Q: What surface of the target does this minibinder cover?

A: It covers a largely hydrophobic patch on the flotillin-like protein from Trema orientale, formed by a helical stretch, a strand and nearby loops, with charged residues around it. Every structure and outcome here is computed, and none comes from measurement.

Q: The target sequence is: MFIKYRVAGTSEYLVIRGRGIEGIKICKKALIWPFQKYFYIDMLPFNYSYRMDITSADMLEFTVSIDYTIGPIVDDEDALIRYAKFRSKRRLGVMDCVIVNETRSVAASMTMEEIFMRIQDFKRGVINNLDREFSPFGFQVYNVHVLDRPCVARRCDYSAQPGKPSSDNKFKYF

The starting binder, 63 residues long, is: MSVEELIRRFRRLLREFRRQPNKELIKELLAVFKMIRASGGDPRAIPELLQAIIDAMARMRQQ

In silico complex, binder last:
Amino acid sequence: MFIKYRVAGTSEYLVIRGRGIEGIKICKKALIWPFQKYFYIDMLPFNYSYRMDITSADMLEFTVSIDYTIGPIVDDEDALIRYAKFRSKRRLGVMDCVIVNETRSVAASMTMEEIFMRIQDFKRGVINNLDREFSPFGFQVYNVHVLDRPCVARRCDYSAQPGKPSSDNKFKYF
Amino acid sequence: MSVEELIRRFRRLLREFRRQPNKELIKELLAVFKMIRASGGDPRAIPELLQAIIDAMARMRQQ
């Protein structure tokens, strides 16, 4: 019935689908025609803070705390479309499994000494694996930061609820 | 070699590391730790030995 004018915020994009649009359209402002649907997506990266038990190639178990910054591939239109499609379903929970599994995979390929003394090689391996797994959804890894206080795996106060937020509000535990 | 003898060697190496930190001592600490673990040492003591190695590696990175 009515044409509507819509404008996305500074860090947002307007995503439009429906009549006259093949797939989806991404823009900052648009006239919304009858029988079109629209929503906004935020293009700011997500921050994930994880504390996880890892096992090195030489079979040493220890806990690491890692901050991940993950967000859209902004310089690739096809990736932005994939990102918008993924975000429209709001299914971010699967990212926990991928992040943990790929981090553990890199750790399993390195000795404990290598992980600690060549931390940039560890970070690069994690970034490479995550970029490979997340690219089909239009995500990329902006940063991986390994916190300085790793500890023996036996220090888990909560062992019953993997992936649940702990009393430490910053970290999910695995 | 007995578990007790291995633990004494580990503690000696750890004292030497605290006096003069270096990567070779970390490698020796790891080697002795793996022998202690393989020998079936007290499970309660194993995490403490590994934590000592983790702390030593953290000290090396600060230098």
């Amino acid at each position: 019935m009515f044409i509507k004018y819509r404008v996305a915020g500074t860090s947002e994009y307007l995503v439009i689908r429906g009549r006259g649009i093949e797939g989806i359209k991404i823009c900052k402002k648009a006239l919304i025609w009858p029988f079109q649907k629209y929503f906004y997506i935020d293009m700011l990266p997500f921050n994930y803070s994880y504390r996880m038990d890892i096992t090195s190639a030489d079979m040493l178990e220890f806990t690491v705390s890692i901050d991940y910054t993950i967000g859209p591939i902004v310089d690739d239109e096809d990736a932005l479309i994939r990102y918008a499609k993924f975000r429209s379903k709001r299914r971010l929970g699967v990212m926990d499994c991928v992040i943990v599994n790929e981090t553990r995979s890199v750790a399993a390929s390195m000795t404990m000494e290598e992980i600690f003394m060549r931390i940039q090689d560890f970070k690069r391996g994690v970034i490479n694996n995550l970029d490979r797994e997340f690219s089909p959804f239009g995500f990329q890894v902006y940063n991986v930061h390994v916190l300085d206080r790793p500890c023996v795996a036996r220090r888990c106060d909560y062992s019953a609820q993997p992936g649940k937020p702990s009393s430490d509000n910053k970290f999910k535990y695995f | 070699m007995s578990v007790e003898e291995l633990i004494r060697r580990f503690r000696r190496l750890l004292r030497e590391f605290r006096r003069q930190p270096n990567k070779e001592l970390i490698k020796e600490l790891l080697a002795v730790f793996k022998m202690i673990r393989a020998s079936g040492g007290d499970p309660r003591a194993i995490p403490e030995l590994l934590q000592a190695i983790i702390d030593a590696m953290a000290r090396m990175r600060q230098q």

How do they meet?

A: Binder helix 3 lays L50, I54 and M57 across target M112, F116 and V152. Helix 2 meets target D58, M59, L60 and E113.

Q: The first trial makes R37→W and Q51→W in the binder. What happens?

A: Predicted affinity falls sharply. R37 and Q51 hydrogen-bond to the target backbone at M59 and V152, and the variant has no reliable binding pose. Lost bonds or added bulk could be responsible, but neither substitution can be singled out.

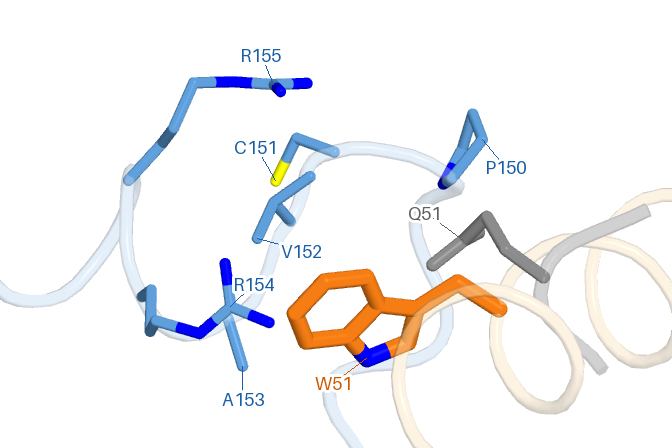
Q51→W beside target P150 to R155, with the old side chain gray, the new one orange and target residues blue. Here and below, any dashes link polar atoms that lie close in one sampled model; the text follows the consensus of the predictions, so the two can differ.

Q: What about K23→R, in helix 2?

A: It is predicted to bind better. K23 has no lasting contact, whereas arginine forms a salt bridge with target E113 and rests against M117, probably helped by its longer reach. This becomes the current lead.

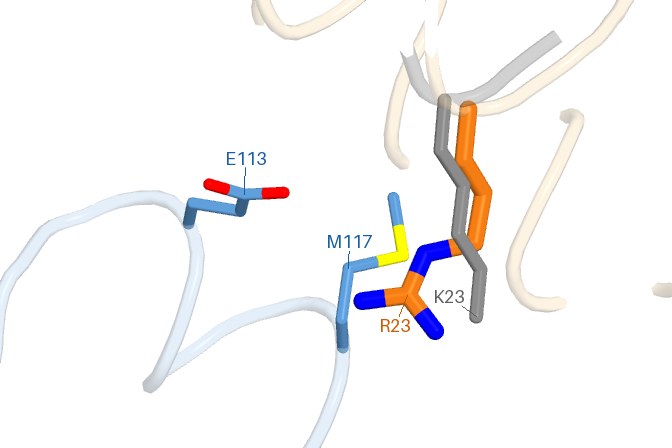
K23→R with target E113 and M117.

Q: And L30→K, F33→A and M60→I together?

A: Predicted binding is much weaker. In the current lead, L30 grazes target L60 and E113, F33 sits against target L60, and M60 meets target M117. The variant cannot be placed with confidence, plausibly because it strips hydrophobic surface from helix 2, though the three effects are inseparable.

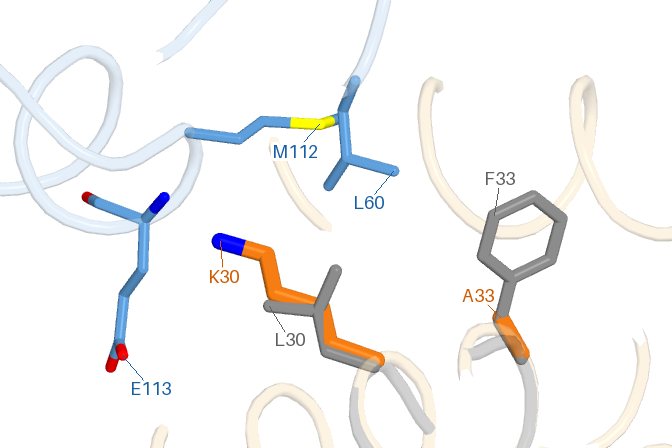
L30→K and F33→A, laid onto the earlier pose, near target L60, M112 and E113.

Q: How does P47→D, in helix 3, fare?

A: It ranks lower. Proline only brushes target V152, and aspartate finds no steady partner. So small a contact change does not really explain the drop.

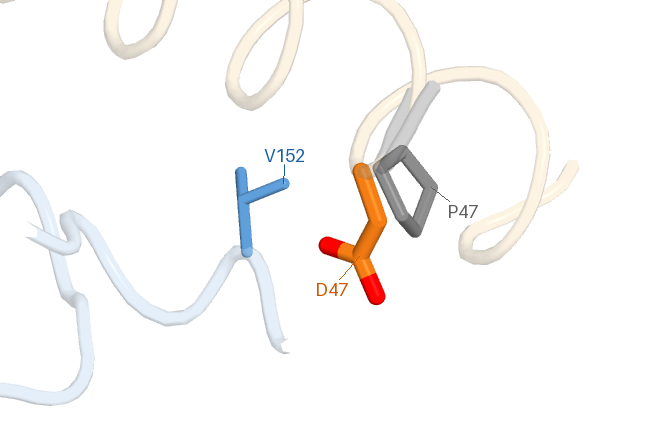
P47→D beside target V152.

Q: What comes of R23→Q with M60→L?

A: Predicted affinity rises, and both are carried forward. Q23 hydrogen-bonds to target E113, while binder K27 takes up the salt bridge to it. Both new side chains keep contact with target M117. Giving E113 this pair of partners may help, as may leucine's fit, but the trial does not separate them.

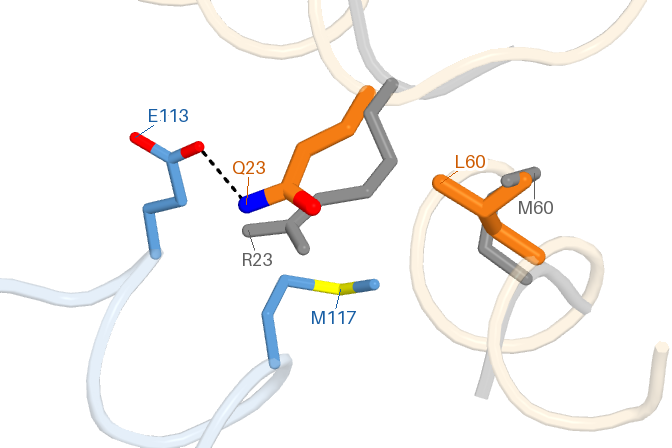
R23→Q and M60→L with target E113 and M117.

Q: And R37→Y with M57→Y?

A: The pair ranks far lower. Y37 loses arginine's hydrogen bond to the backbone of target M59. Y57 keeps methionine's contacts with target M112, F116 and M117 and adds E113, while binder I53 reaches M112. The lost bond or an awkward fit of the ring may outweigh those gains.

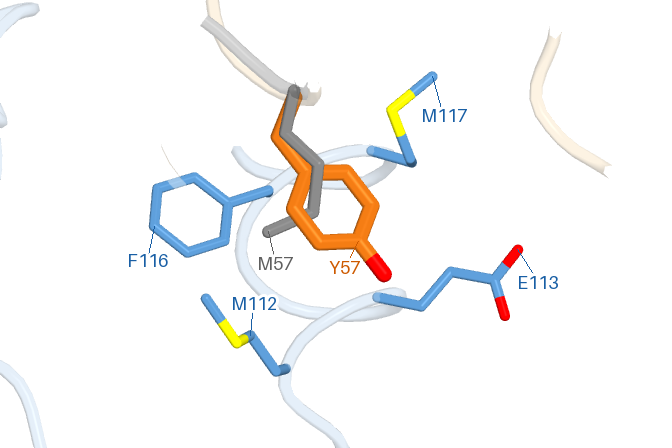
M57→Y among target M112, E113, F116 and M117.

Q: What does K34→L do in helix 2?

A: It is predicted to weaken binding greatly. K34 lies against target D58 and forms a salt bridge with it. Leucine cannot pair with that charge, and no dependable pose remains, which suggests that the bridge is an anchor.

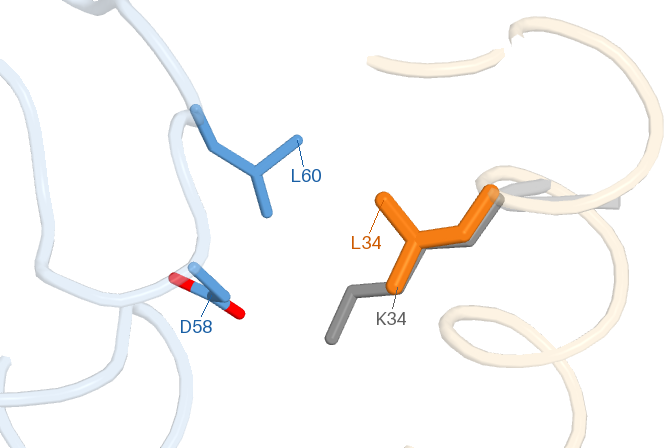
K34→L near target D58 and L60.

Q: What about L60→N on the binder?

A: Predicted affinity falls steeply. Leucine packs against target M117, which asparagine hardly reaches. Binder M57 gains contact with target E113, but Q23 loses its hydrogen bond and K27 its salt bridge there. A hydrophobic side chain at 60 seems to steady this whole corner.

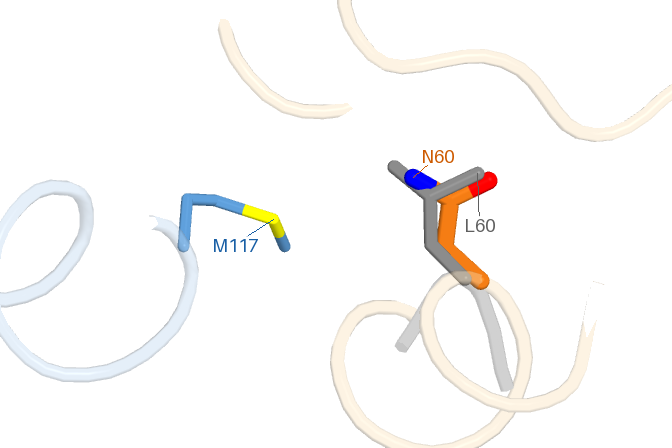
Binder L60→N beside target M117.

Q: And M57→L, in helix 3?

A: Predicted binding is stronger, making this the current lead. Leucine retains target M112, F116 and M117 and adds E113, and binder I53 now meets M112. The tyrosine variant has those contacts too, so the advantage may lie in leucine's compact, less flexible shape.

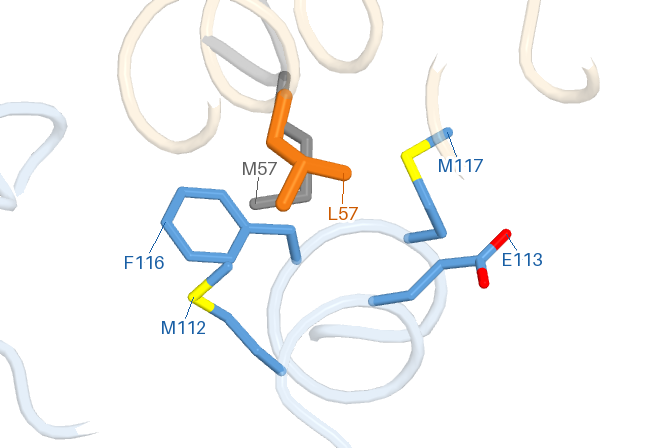
M57→L among target M112, E113, F116 and M117.

Q: What if Q23→R restores the arginine?

A: Predicted affinity is about the same, so Q23 stays. Arginine keeps contact with target M117 and replaces the hydrogen bond to E113 with a salt bridge, but binder K27 loses its own bridge. The exchange appears to cancel out.

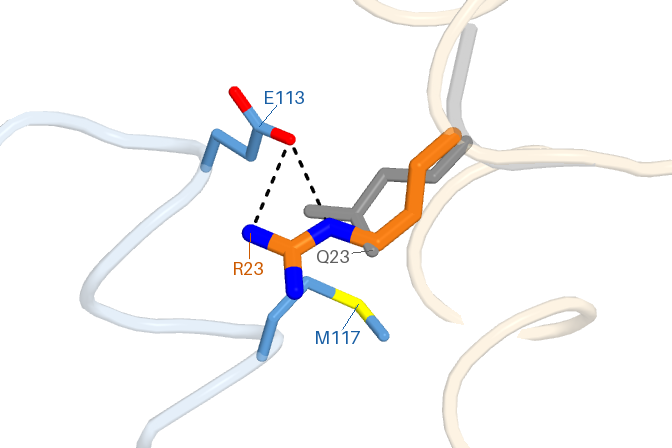
Q23→R with target E113 and M117.

Q: And Q23→R combined with P47→D?

A: That design is predicted to bind worse. R23 again bridges to target E113 in place of K27. D47 now lies against target V152 and forms a salt bridge with R154, but binder I53 loses target M112. Since Q23→R alone is neutral, the aspartate is the likelier cause, despite its new bridge.

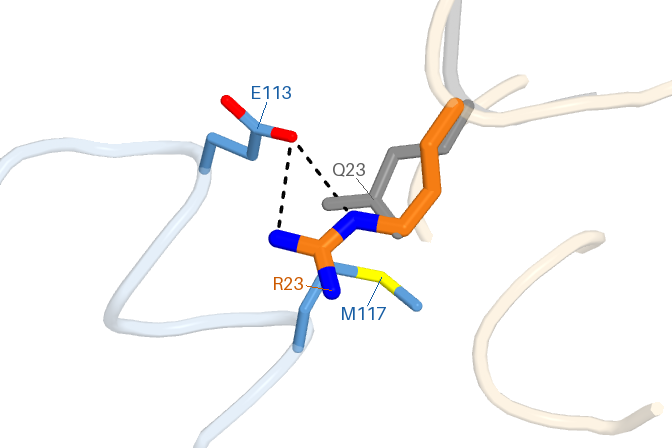
Q23→R, one of the paired substitutions, with target E113 and M117.

Q: How about K27→R, P47→D and A58→M?

A: This ranks higher, and all three enter the current lead. R27 keeps the salt bridge to target E113, and D47 engages target V152 and R154. Where alanine only skims target F116, M58 spreads over F116, D148 and P150. Binder L57 stops packing against target E113, and binder R61 against F116. Methionine filling spare room is a plausible explanation, but no trial isolates it.

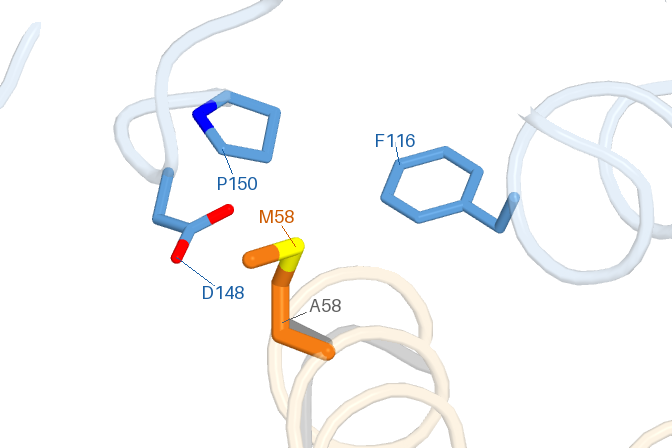
A58→M with target F116, D148 and P150.

Q: What follows from R44→K, L57→Q and R61→E, all in helix 3?

A: Predicted binding is far weaker. In the current lead, R44 sits near the like-charged target R155, L57 covers target M112, F116 and M117, and R61 forms a salt bridge with target D148. The variant has no trustworthy pose. A polar group on the hydrophobic patch and an acid facing D148 could each contribute.

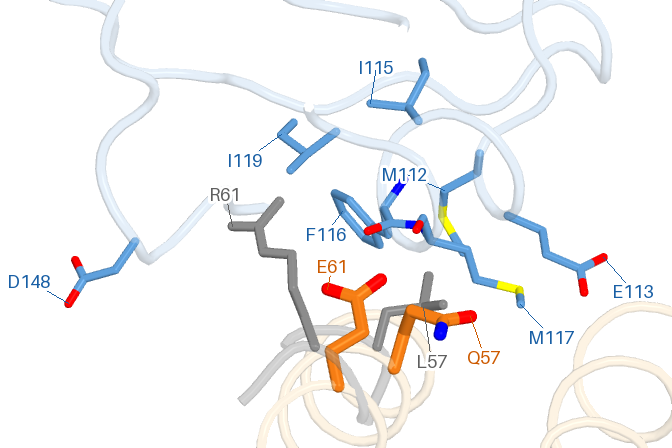
L57→Q and R61→E near target M112, F116, M117 and D148.

Q: And D47→N alone?

A: The ranking hardly moves, and D47 stays. Asparagine keeps the contact with target V152 but gives up the salt bridge to R154, so that bridge seems to add little.

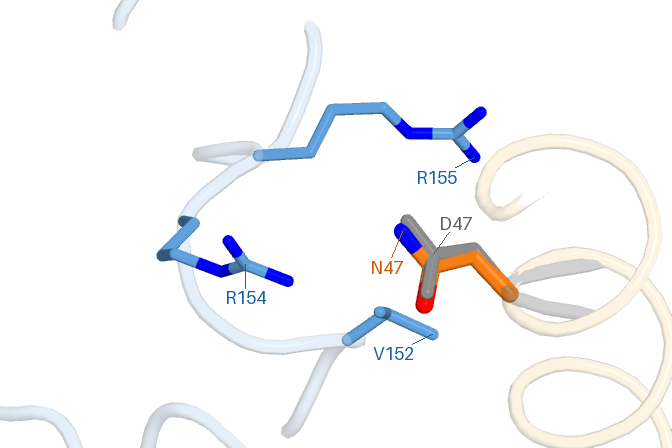
D47→N with target V152, R154 and R155.

Q: What about Q23→L, P43→D and M58→L?

A: Predicted affinity falls a long way, and the binder adopts a different pose. Position 23 leaves target E113 and M117 for S11, Y13 and M43. Position 58 leaves target F116, D148 and P150 for L44. Position 43, previously just brushing target R154, hydrogen-bonds to Q120 and forms a salt bridge with K123. These contacts reflect the relocation and do not reveal which substitution causes it.

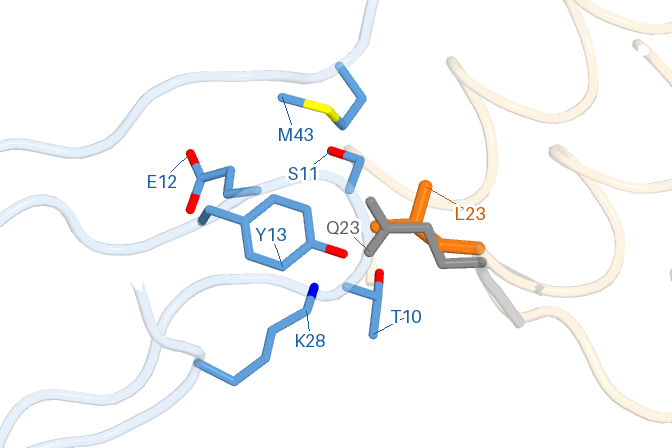
Q23→L near target S11, Y13 and M43, with the old binder laid onto the new pose.

Q: What does Q62→K do near the binder's C-terminus?

A: Predicted binding is essentially unchanged, and Q62 is kept. Either side chain only grazes target D148, so the added charge probably sits too loosely to matter.

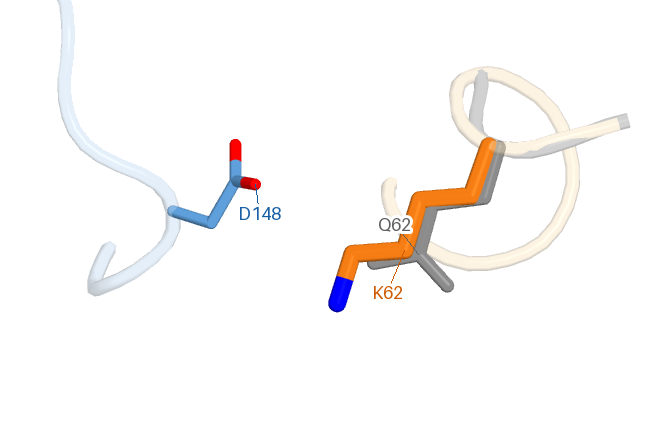
Q62→K beside target D148.

Q: And D47→E?

A: It ranks about level with the current lead, which stands. Glutamate touches target V152 but lacks the bridge to R154, again suggesting that this pairing is dispensable.

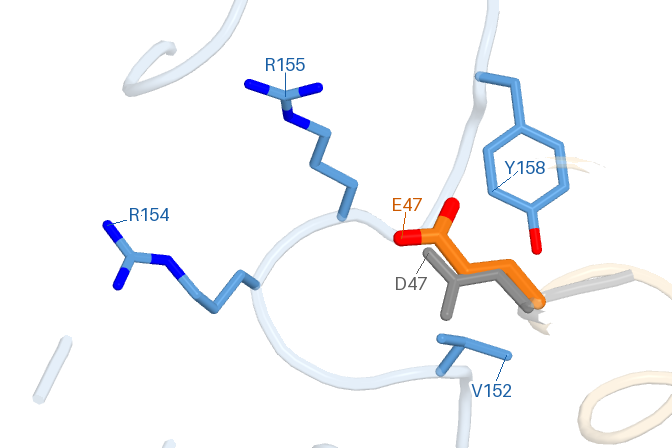
D47→E with target V152, R154, R155 and Y158.

Q: What happens with Q23→E, R27→N and L60→W on the binder?

A: The variant is predicted to bind much worse. Q23 and R27 are the polar partners of target E113, and binder L60 rests on target M117. With all three changed, no convincing pose emerges. Repulsion from E113, the missing positive charge and tryptophan's bulk are all possible causes.

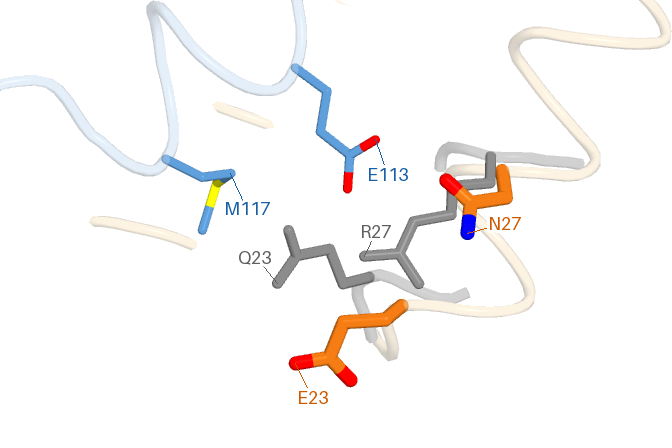
Q23→E and R27→N, laid onto the earlier pose, with target E113 and M117.

Q: Which design is best overall?

A: The one carrying K23→Q, K27→R, P47→D, M57→L, A58→M and M60→L. It ranks far higher than the start, with a confidently predicted interface. Its sequence is: MSVEELIRRFRRLLREFRRQPNQELIRELLAVFKMIRASGGDPRAIDELLQAIIDALMRLRQQ

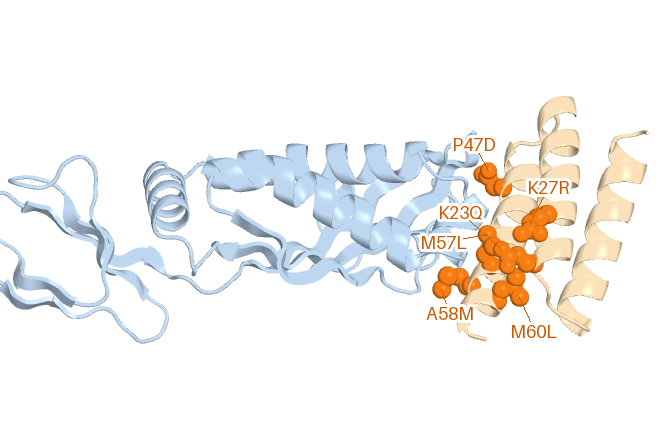
The whole final complex, with the target pale blue, the binder pale orange and side chains that differ from the start as orange spheres.

Q: So what does this target want from a binder?

A: The predictions favor a hydrophobic face on helix 3, with L50, I54, L57, M58 and L60 covering target M112, F116, M117 and P150 to V152. Leucine is preferred to methionine at 57, and strongly to asparagine at 60. On helix 2, F33 covers target L60.

Around that core, they favor partners for the target's acids: K34 for D58, glutamine or arginine at 23 and a positive residue at 27 for E113, and R61 for D148. Binder R37 and Q51 hydrogen-bond to the target backbone. The support for 27, 33, 37, 51, 58 and 61 comes from contacts and combined substitutions, and for 50 and 54 from contacts alone. Aspartate, asparagine and glutamate fare alike at 47, though none is shown to beat proline, and 62 accepts glutamine or lysine.

The predictions argue against removing the charge at 34 or putting polar residues on the hydrophobic face. More tentatively, they disfavor acids opposite target E113 or D148, and bulky aromatics in place of the backbone-binding side chains.